# Reading an antibody interface with initiation factor IF-1, swap by swap

The starting design was an antibody Fv modelled with loops from both VH and VL resting on translation initiation factor IF-1 from Chlorobium luteolum. Nothing here comes from a binding measurement; structures and outcomes alike were computed.

Target sequence: MAKEEAIEIEGVILEALPNAQFKVKLENSLEVLAHVSGKIRMHYIRILPGDKVKVQISPYDISKGRITYRYK

Starting design: VH: QVQLVQSGAEVKKPGASVKVSCKASGYDFLKYSMHWVRQAPGQRLEWMGDIIPRKAIIGYNQKFKGRVTITRDTSASTAYMELSSLRSEDTAVYYCARRYNNSLDSWGQGTLVTVSS VL: DIVMTQSPLSLPVTPGEPASISCRSRQSLLDYEDDNNFAWYLQKPGQSPQLLIYKASNRFSGVPDRFSGSGSGTDFTLKISRVEAEDVGVYYCFQRMRKPYTFGGGTKLEIK

Modelled complex:
């Protein structure tokens, strides 16, 4: 059975929060709470306010997401 | 089974607008993004934009900024792409495609839009 | 925009022989999930594009196993082990790493 696919979108980090969470502003002004994926920790990537990121959002709960890449 | 059925071919004059529809069936329209891609004669495929239907979250290719409007009607499971201020260079086949499993897996049949004087 | 460069532009092949198509991205398409945001499509004459390979190396459902994809990051290859007449058309690579998403210029596969 194929895994249910997350929705992907781009956004900008507004604020870093405790426990590796971030407030992210999506392209049309929607704000979501996003966490970093476990693989980001293995790559030692720092994510800062103003960074542009790729975010995976569940189609069932679009208020939360997971950051999968930081663009330069 | 997933189907994307697009509206029929259109002939337009320069300066006019065209609105192409894409009716989805066989899956939950709200769960997956819909993309618009065009192909001018003899040219490569060109991504125009996408929409996440549940909240109408839209991304546009900046090449088309100001001329493309992507919308949807959730009750009709239908996405729309409107291109304004048409030029002869906009003559192309316009496709809708659904994203599933990290790829555009289902494509509409295409809509030929011809822009001529 | 991420430029995608395909080679060759035209690929005449004798039926039953192998074919190889390359695509180069100016920027890495590998994300932090170790997925390549890269796909191969085939557009047969008069038809809509159809998905062949996603995530650089995964065959889409129903695609014959004579098609294989390889590569990671910036360099990607599509191979057809034994070309059949139904394989004619234009092959496009595609990146979904960064908007605007972009296609390669295409490789036209023809039967000699």
């Amino acid at each position: 059975m194929a895994k249910e696919e997350a929705i992907e979108i781009e956004g900008v980090i507004l604020e870093a929060l405790p426990n590796a969470q971030f407030k992210v502003k999506l392209e049309n002004s929607l704000e979501v709470l996003a966490h970093v994926s476990g693989k980001i920790r293995m790559h030692y990537i720092r994510i800062l306010p103003g960074d542009k990121v790729k975010v995976q959002i569940s189609p069932y709960d679009i208020s939360k997401g997971r950051i999968t890449y930081r663009y330069k | 089974q997933v189907q994307l059925v697009q509206s029929g071919a259109e002939v337009k004059k320069p300066g006019a607008s065209v609105k192409v529809s894409c009716k989805a069936s066989g899956y939950d329209f709200l769960k997956y993004s819909m993309h618009w891609v065009r192909q001018a004669p003899g040219q490569r495929l060109e991504w125009m934009g996408d929409i996440i239907p549940r909240k109408a979250i839209i991304g546009y290719n900046q090449k088309f900024k100001g001329r493309v409007t992507i919308t949807r009607d959730t009750s009709a499971s239908t996405a729309y792409m409107e291109l304004s201020s048409l030029r002869s260079e906009d003559t192309a086949v316009y496709y809708c495609a659904r994203r599933y499993n990290n790829s555009l897996d289902s494509w509409g049949q295409g809509t030929l839009v011809t822009v001529s004087s | 925009d991420i430029v995608m460069t395909q080679s060759p532009l035209s690929l005449p092949v004798t039926p039953g022989e192998p074919a190889s198509i390359s695509c180069r991205s100016r920027q890495s398409l590998l994300d932090y999930e170790d997925d390549n945001n890269f796909a191969w499509y085939l557009q047969k004459p008069g038809q809509s594009p159809q998905l062949l390979i996603y995530k650089a190396s995964n065959r889409f459902s129903g695609v014959p196993d004579r098609f294989s994809g390889s590569g990671s990051g910036t360099d990607f290859t599509l191979k057809i082990s034994r070309v059949e007449a139904e394989d004619v058309g234009v092959y496009y690579c595609f990146q979904r790493m960064r908007k605007p998403y972009t296609f390669g210029g295409g490789t036209k596969l023809e039967i000699k």

Numbering runs sequentially along each chain, without an antibody scheme. Binder residues carry a VH or VL label, and unlabelled residues belong to the target.

VH Lys31 and VH Arg54 held the target loop at Pro59 and Tyr60, while VH Ile52 and VH Ile57 lay against Ile7 and Ile9. CDR-H3 faced the acidic stretch around Glu5 and Glu8. VL Tyr32 nestled among Ile40, Ile45 and the strand from Thr68 to Arg70, and CDR-L3 reached Tyr69 and Tyr71. A script chose the swaps, making each mutant from the best design so far, the incumbent.

## The VL loops and the acidic stretch

The first mutant combined VL D34W and VL M97H. VL Asp34 had only grazed Lys39, while VL Met97 had rested on Tyr69 with a backbone hydrogen bond to Tyr71. The pair was predicted to be affinity-reducing, so the starting design stayed. No reliable pose emerged, which left no new contacts to interpret and no way to divide the blame.

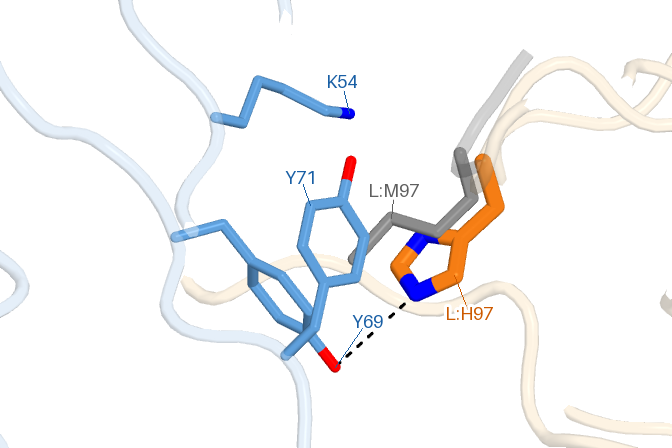
VL M97H is shown with the old side chain in gray, the new one in orange, and target Lys54, Tyr69 and Tyr71 in blue. The close-ups each come from a single predicted structure, whose polar contacts are dashed; some don't hold up in repeat predictions, and the text doesn't count them.

VH R99E reversed a charge in CDR-H3. The arginine had formed salt bridges with Glu5 and Glu8 and a hydrogen bond to the backbone of Ala6. In terms of predicted binding, the swap made the binder far superior to the incumbent, and it was carried forward.

The new glutamate sat near the like charge of Glu8, so its own contacts did not explain the gain. Elsewhere, VH Asn101 now leaned on Glu4, VH Asn102 hydrogen-bonded to Glu8, and VL Asp31 paired with Lys54, although VL Arg96 lost its salt bridge to Glu8. Removing the long arginine may have let the surrounding loops settle more favorably.

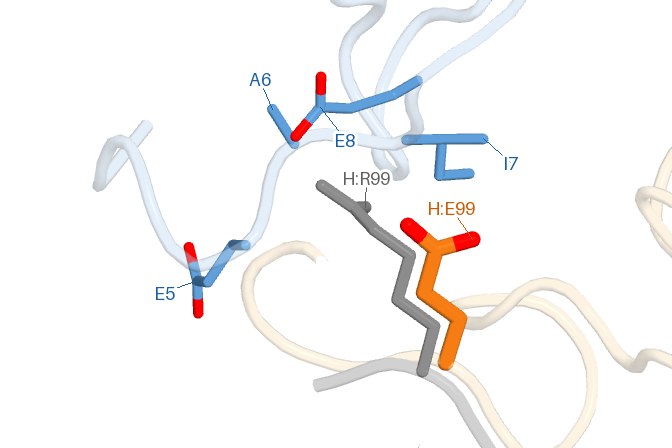
VH R99E is shown beside target Glu5, Ala6, Ile7 and Glu8.

## The Tyr60 loop and the lysines facing CDR-L1

VH K31M came together with VH R54K. The lysine had lain against Pro59 and Tyr60 and hydrogen-bonded to the latter, while the arginine had bonded to the Pro59 backbone. Once these swaps were made, the modelled interaction was severely undermined. VH Lys54 kept the backbone bond, whereas VH Met31 kept the packing but lost the bond to Tyr60. That cast suspicion on the methionine, though this pair alone could not prove it.

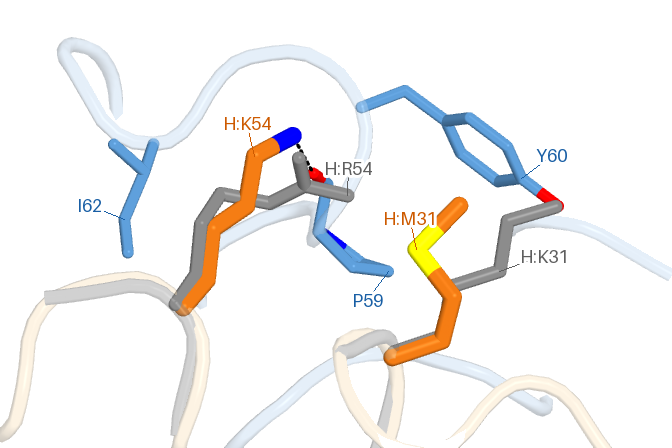
VH K31M and VH R54K appear with target Pro59, Tyr60 and Ile62.

VL D34G and VL D35F replaced neighboring aspartates that, in the incumbent, formed salt bridges with Lys39 and Lys3 respectively. For predicted binding, the combination was very harmful. Neither new residue held a steady contact, and VL Glu33 also lost its salt bridge to Lys3 and its backbone hydrogen bond to Lys39. Stripping negative charge from a loop facing lysines was a likely cause, and glycine may also have loosened the loop.

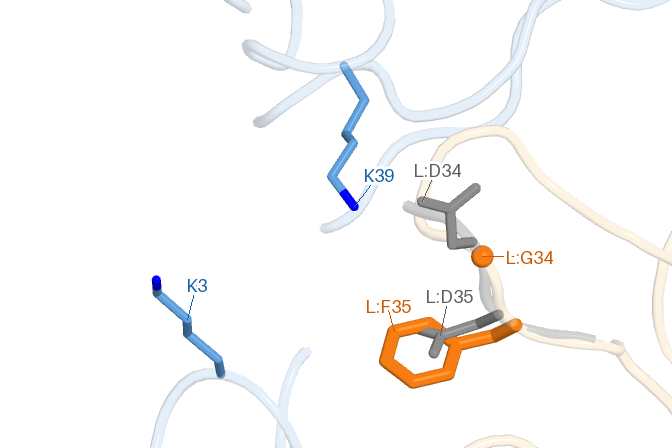
VL D34G and VL D35F are drawn with target Lys3 and Lys39.

Another mutant paired VL D34W with VL M97V. The aspartate had bridged to Lys39, and the methionine had contacted Tyr69 and Tyr71. Bearing these swaps, the binder was expected to bind much less strongly. It could not be placed on the target with confidence. Both mutants containing VL Trp34 had this problem, suggesting that the bulky ring fitted poorly, but both had also lost VL Met97.

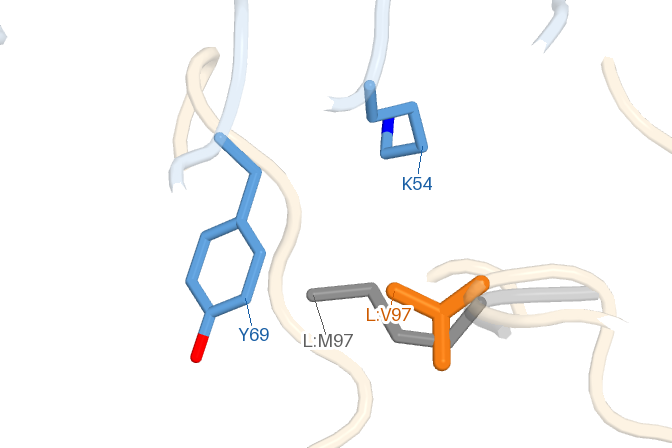
VL M97V, laid onto the earlier design's pose, is shown near target Lys54 and Tyr69.

## The VH loops along Glu4, Ile7 and Glu27

VH Y100N replaced a tyrosine that had leaned on Glu4. The prediction classed this swap as affinity-reducing. The asparagine hardly reached Glu4, and VH Asn102 still touched Glu8 but no longer hydrogen-bonded to it. The ring may have helped position CDR-H3 along the acidic stretch.

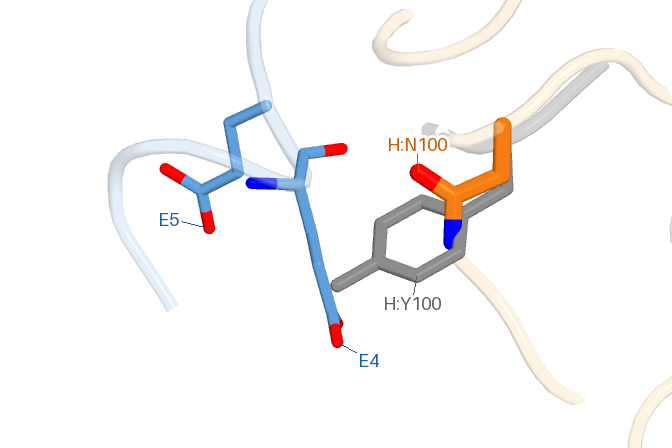
VH Y100N is pictured with target Glu4 and Glu5.

VH S33V and VH G59W enlarged two small residues, a serine that had brushed Ile7 and a glycine that had just reached Glu27. As a binder, this mutant was computed to be far inferior to the incumbent. Its pose was too uncertain to read. Crowding was a plausible cause, since a residue with little contact need not have room to grow, but neither swap was tested alone.

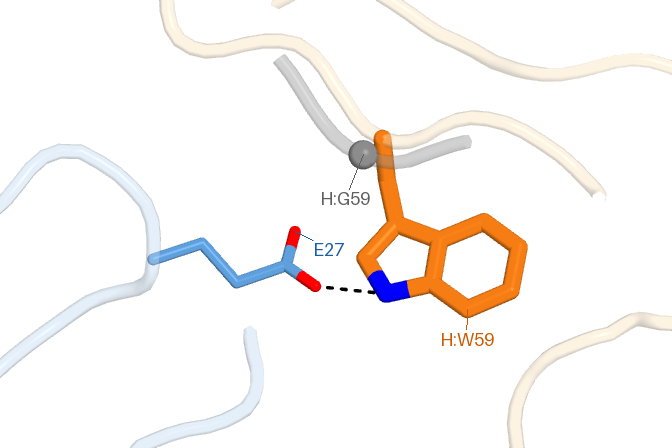
VH G59W is shown next to target Glu27.

VH N101R and VH N102S changed adjacent asparagines. The first had rested on Glu4 with a backbone-to-backbone hydrogen bond, and the second had hydrogen-bonded to Glu8. With both swaps made, the predicted interaction was strengthened, and they joined VH R99E in the incumbent.

VH Arg101 lay along Glu4 and formed a salt bridge with it, while VH Ser102 preserved the bond to Glu8. VH Tyr100 eased away from Glu4, and VL Asp31 drew against Lys54. The new charge pair was an appealing explanation, although the serine's share could not be separated out.

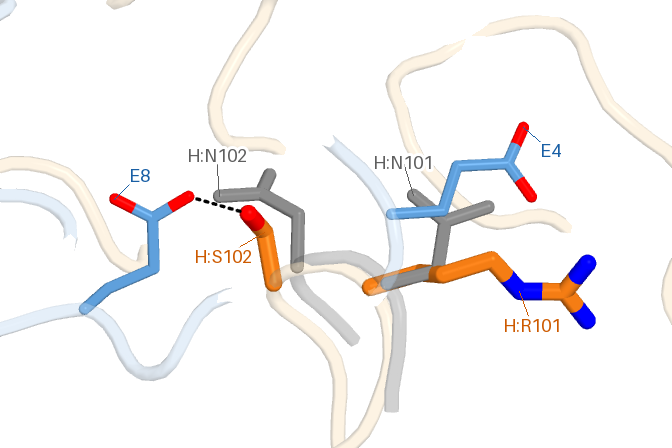
VH N101R and VH N102S are drawn with target Glu4 and Glu8.

## Around Glu8 and Lys54

VL D35N was combined with VL N37H. The aspartate had paired with Lys3, and the asparagine had only skimmed Lys54. For modelled binding, the change was essentially inconsequential, and the incumbent stayed.

VL Asn35 made no lasting contact, while VL His37 settled against Lys54. VL Asp31 lost its hold on that lysine, VL Arg96 gained a backbone hydrogen bond to it, and VH Ser102 lost its bond to Glu8. Either gains offset losses, or the lost contacts were individually worth little.

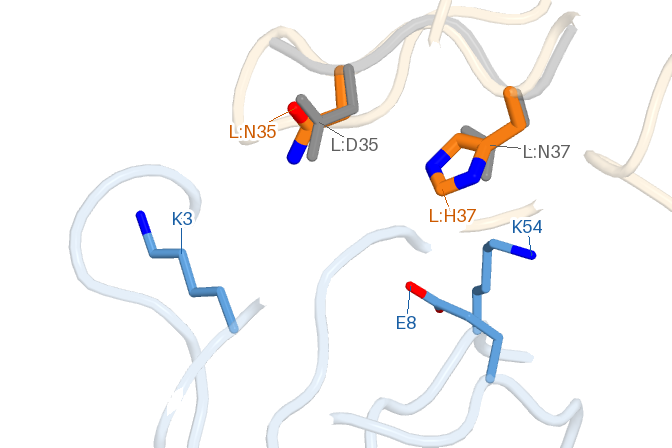
VL D35N and VL N37H appear with target Lys3, Glu8 and Lys54.

VH S102F put an aromatic ring where the serine had hydrogen-bonded to Glu8. Carrying this swap, the binder was predicted to bind less strongly. The phenylalanine pressed against Glu8 but could offer its carboxylate no hydrogen bond. Because the preceding mutant had lost that bond without an overall penalty, a bulky nonpolar group beside the charge was probably part of the cost.

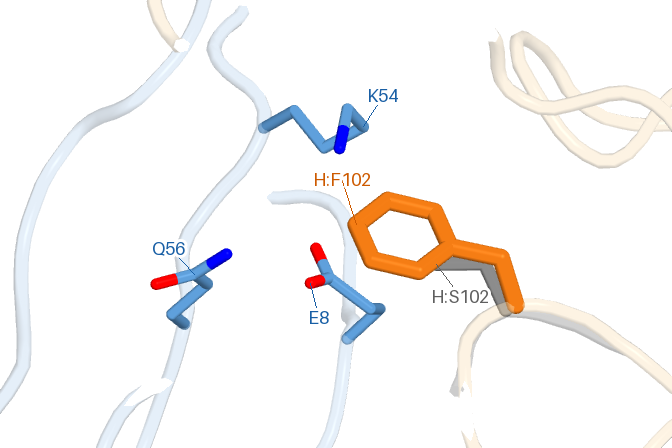
VH S102F is shown among target Glu8, Lys54 and Gln56.

## CDR-H1 against Pro59 and Tyr60

VH K31Y replaced the lysine that lay across Pro59 and Tyr60 and hydrogen-bonded to Tyr60. The computed verdict was strongly affinity-reducing. The new tyrosine touched both residues but made no such bond, despite its hydroxyl. Aromatic packing apparently could not replace what the flexible, charged lysine supplied.

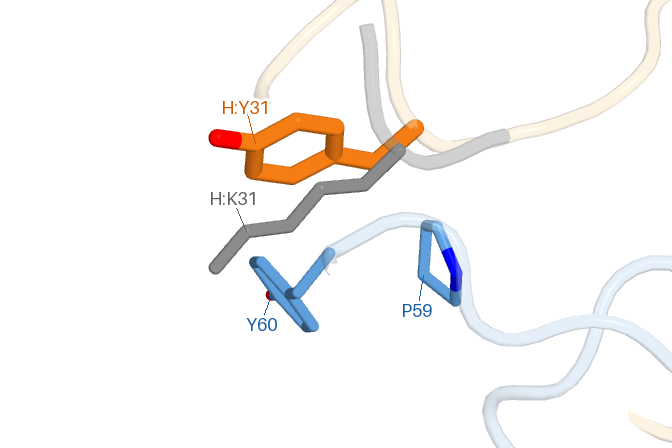
VH K31Y is drawn against target Pro59 and Tyr60.

VH K31M, now on its own, replaced the same lysine at Pro59 and Tyr60. In expected binding, it left the design far inferior to the incumbent. Methionine retained the packing and lost the hydrogen bond, with no contact changes elsewhere. Since it resembles lysine in length and flexibility, the missing amino group was the likely cause. This swap could also have accounted for the earlier result with VH R54K.

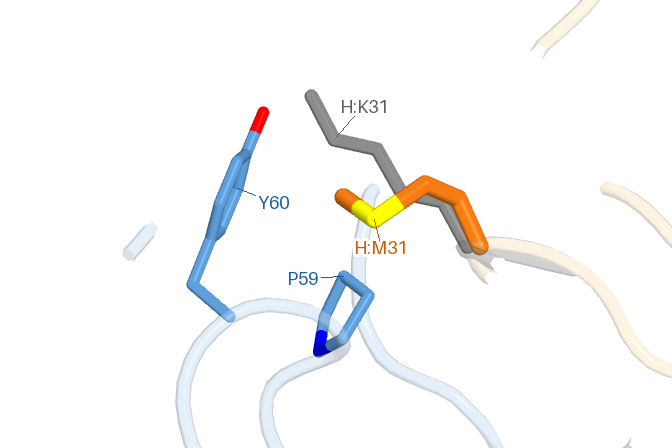
VH K31M is drawn against target Pro59 and Tyr60.

## The Glu27 edge and the Ile40 patch

VH G59R added a long, basic side chain where glycine had scarcely met Glu27. Once it was in place, the predicted interaction was weakened. The arginine lay against Ile9 and Glu27 and formed a salt bridge with Glu10, but VL Lys99 lost its backbone hydrogen bond to Glu10. The newcomer may have intruded on a site that CDR-L3 already served, so its added contacts brought no net gain.

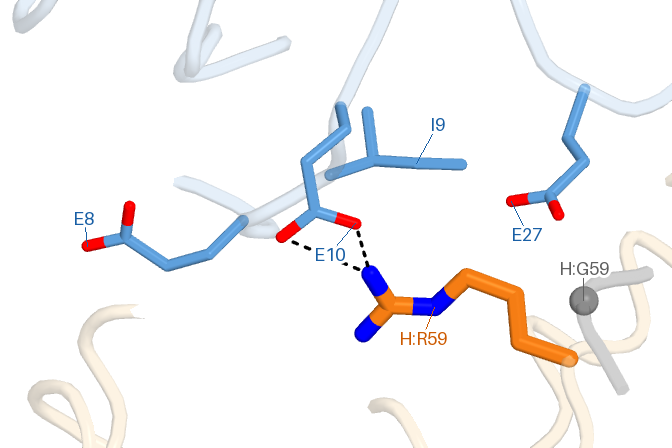
VH G59R is shown with target Glu8, Ile9, Glu10 and Glu27.

VL D31N was paired with VL Y32D. The aspartate had bridged to Lys54 and touched Tyr69, while the tyrosine had fitted against Ile40, Ile45, Thr68, Tyr69 and Arg70. For binding to the target, the pair was predicted to be harmful.

VL Asn31 merely brushed Thr68 and Tyr69. VL Asp32 kept the backbone hydrogen bond with Thr68 and still touched Ile40 and Tyr69, but no longer reached Ile45 or Arg70. A small acid probably suited this partly hydrophobic patch poorly, though the lost salt bridge may also have contributed.

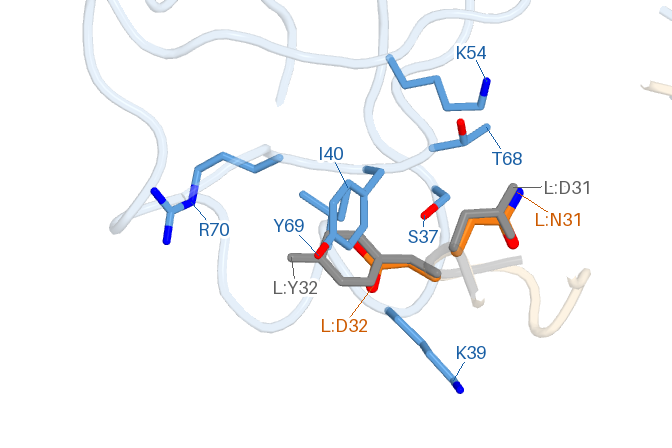
VL D31N and VL Y32D appear with target residues including Ile40, Lys54, Thr68, Tyr69 and Arg70.

VH G59K and VH Y100R replaced residues with only glancing contacts, the glycine at Glu27 and the tyrosine at Glu4 and Glu5. With these swaps, the binder was modelled as binding less strongly. VH Lys59 formed a salt bridge with Glu27 but approached the like charge of Lys52. VH Arg100 paired with Glu5, while VH Ser102 lost its bond to Glu8. Repulsion and loop rearrangement may have outweighed the new charge pairs, which often earn little when exposed to water.

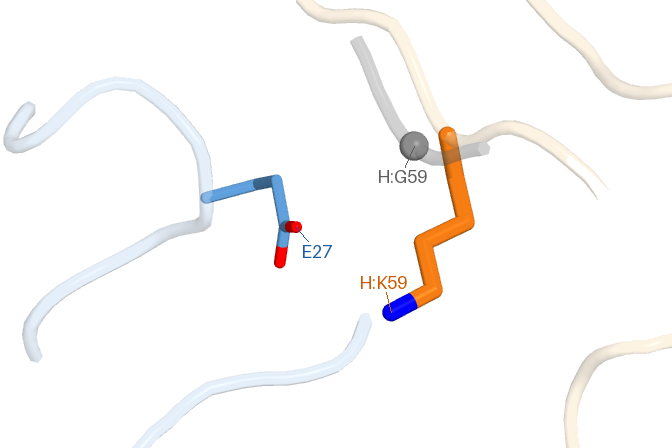
VH G59K is pictured beside target Glu27.

## CDR-H1 and CDR-H2 from Tyr60 to Leu30

VH K31H came with VH I57L. The lysine had contacted Pro59 and hydrogen-bonded to Tyr60, and the isoleucine had touched Ile9, Glu27 and Leu30. The pair was predicted to be roughly affinity-neutral, so the incumbent was retained.

VH Leu57 kept Ile9 and Leu30 but left Glu27. VH His31 rested on Pro59 and Tyr60 without the hydrogen bond, just as methionine and tyrosine had, so the contacts did not explain its milder result. A compact polar ring may have been an adequate substitute for lysine, or the leucine may have offset a loss.

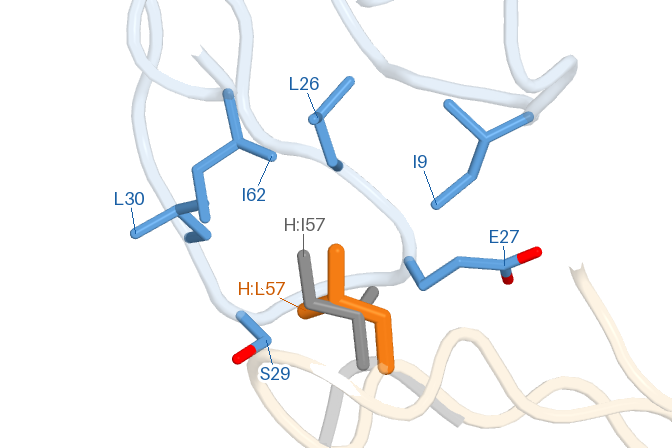
VH I57L is shown with target Ile9, Leu26, Glu27, Ser29, Leu30 and Ile62.

## What IF-1 wants from a binder

The best design carried VH R99E, VH N101R and VH N102S. It was predicted to bind far better than the start, with moderate confidence in the modelled interface.

Final design: VH: QVQLVQSGAEVKKPGASVKVSCKASGYDFLKYSMHWVRQAPGQRLEWMGDIIPRKAIIGYNQKFKGRVTITRDTSASTAYMELSSLRSEDTAVYYCAREYRSSLDSWGQGTLVTVSS VL: DIVMTQSPLSLPVTPGEPASISCRSRQSLLDYEDDNNFAWYLQKPGQSPQLLIYKASNRFSGVPDRFSGSGSGTDFTLKISRVEAEDVGVYYCFQRMRKPYTFGGGTKLEIK

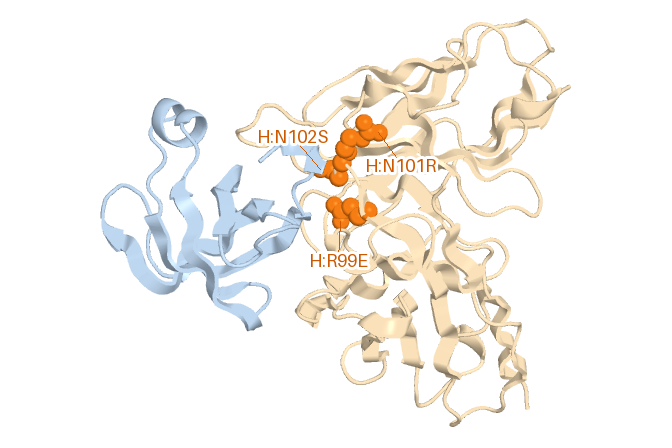
The whole final complex is shown with the target in pale blue, the binder in pale orange, and side chains that differ from the start as orange spheres.

Along the acidic stretch, the predictions favored glutamate over arginine at VH 99, with tyrosine retained at VH 100, arginine at VH 101 facing Glu4, and a small hydrogen-bonding residue at VH 102 facing Glu8. Simple charge matching would have missed the largest gain. At the Tyr60 loop they favored lysine at VH 31, with histidine tolerated alongside VH I57L. Aliphatic side chains at VH 52 and VH 57 covered Ile7, Ile9 and Leu30, although VH 52 was never varied.

On VL, the favored arrangement was tyrosine at VL 32 against the Ile40 patch, surrounded by acidic residues facing Lys3, Lys39, Lys54 and Arg66, with methionine at VL 97 on Tyr69. That evidence came from paired swaps, and the charge at VL 35 appeared dispensable in one pairing.

The predictions argued against methionine or tyrosine at VH 31, phenylalanine at VH 102, and mutants that gave up VL Asp34. They also favored leaving glycine at VH 59, since every mutant with a large side chain there fared worse, even when it formed a new salt bridge.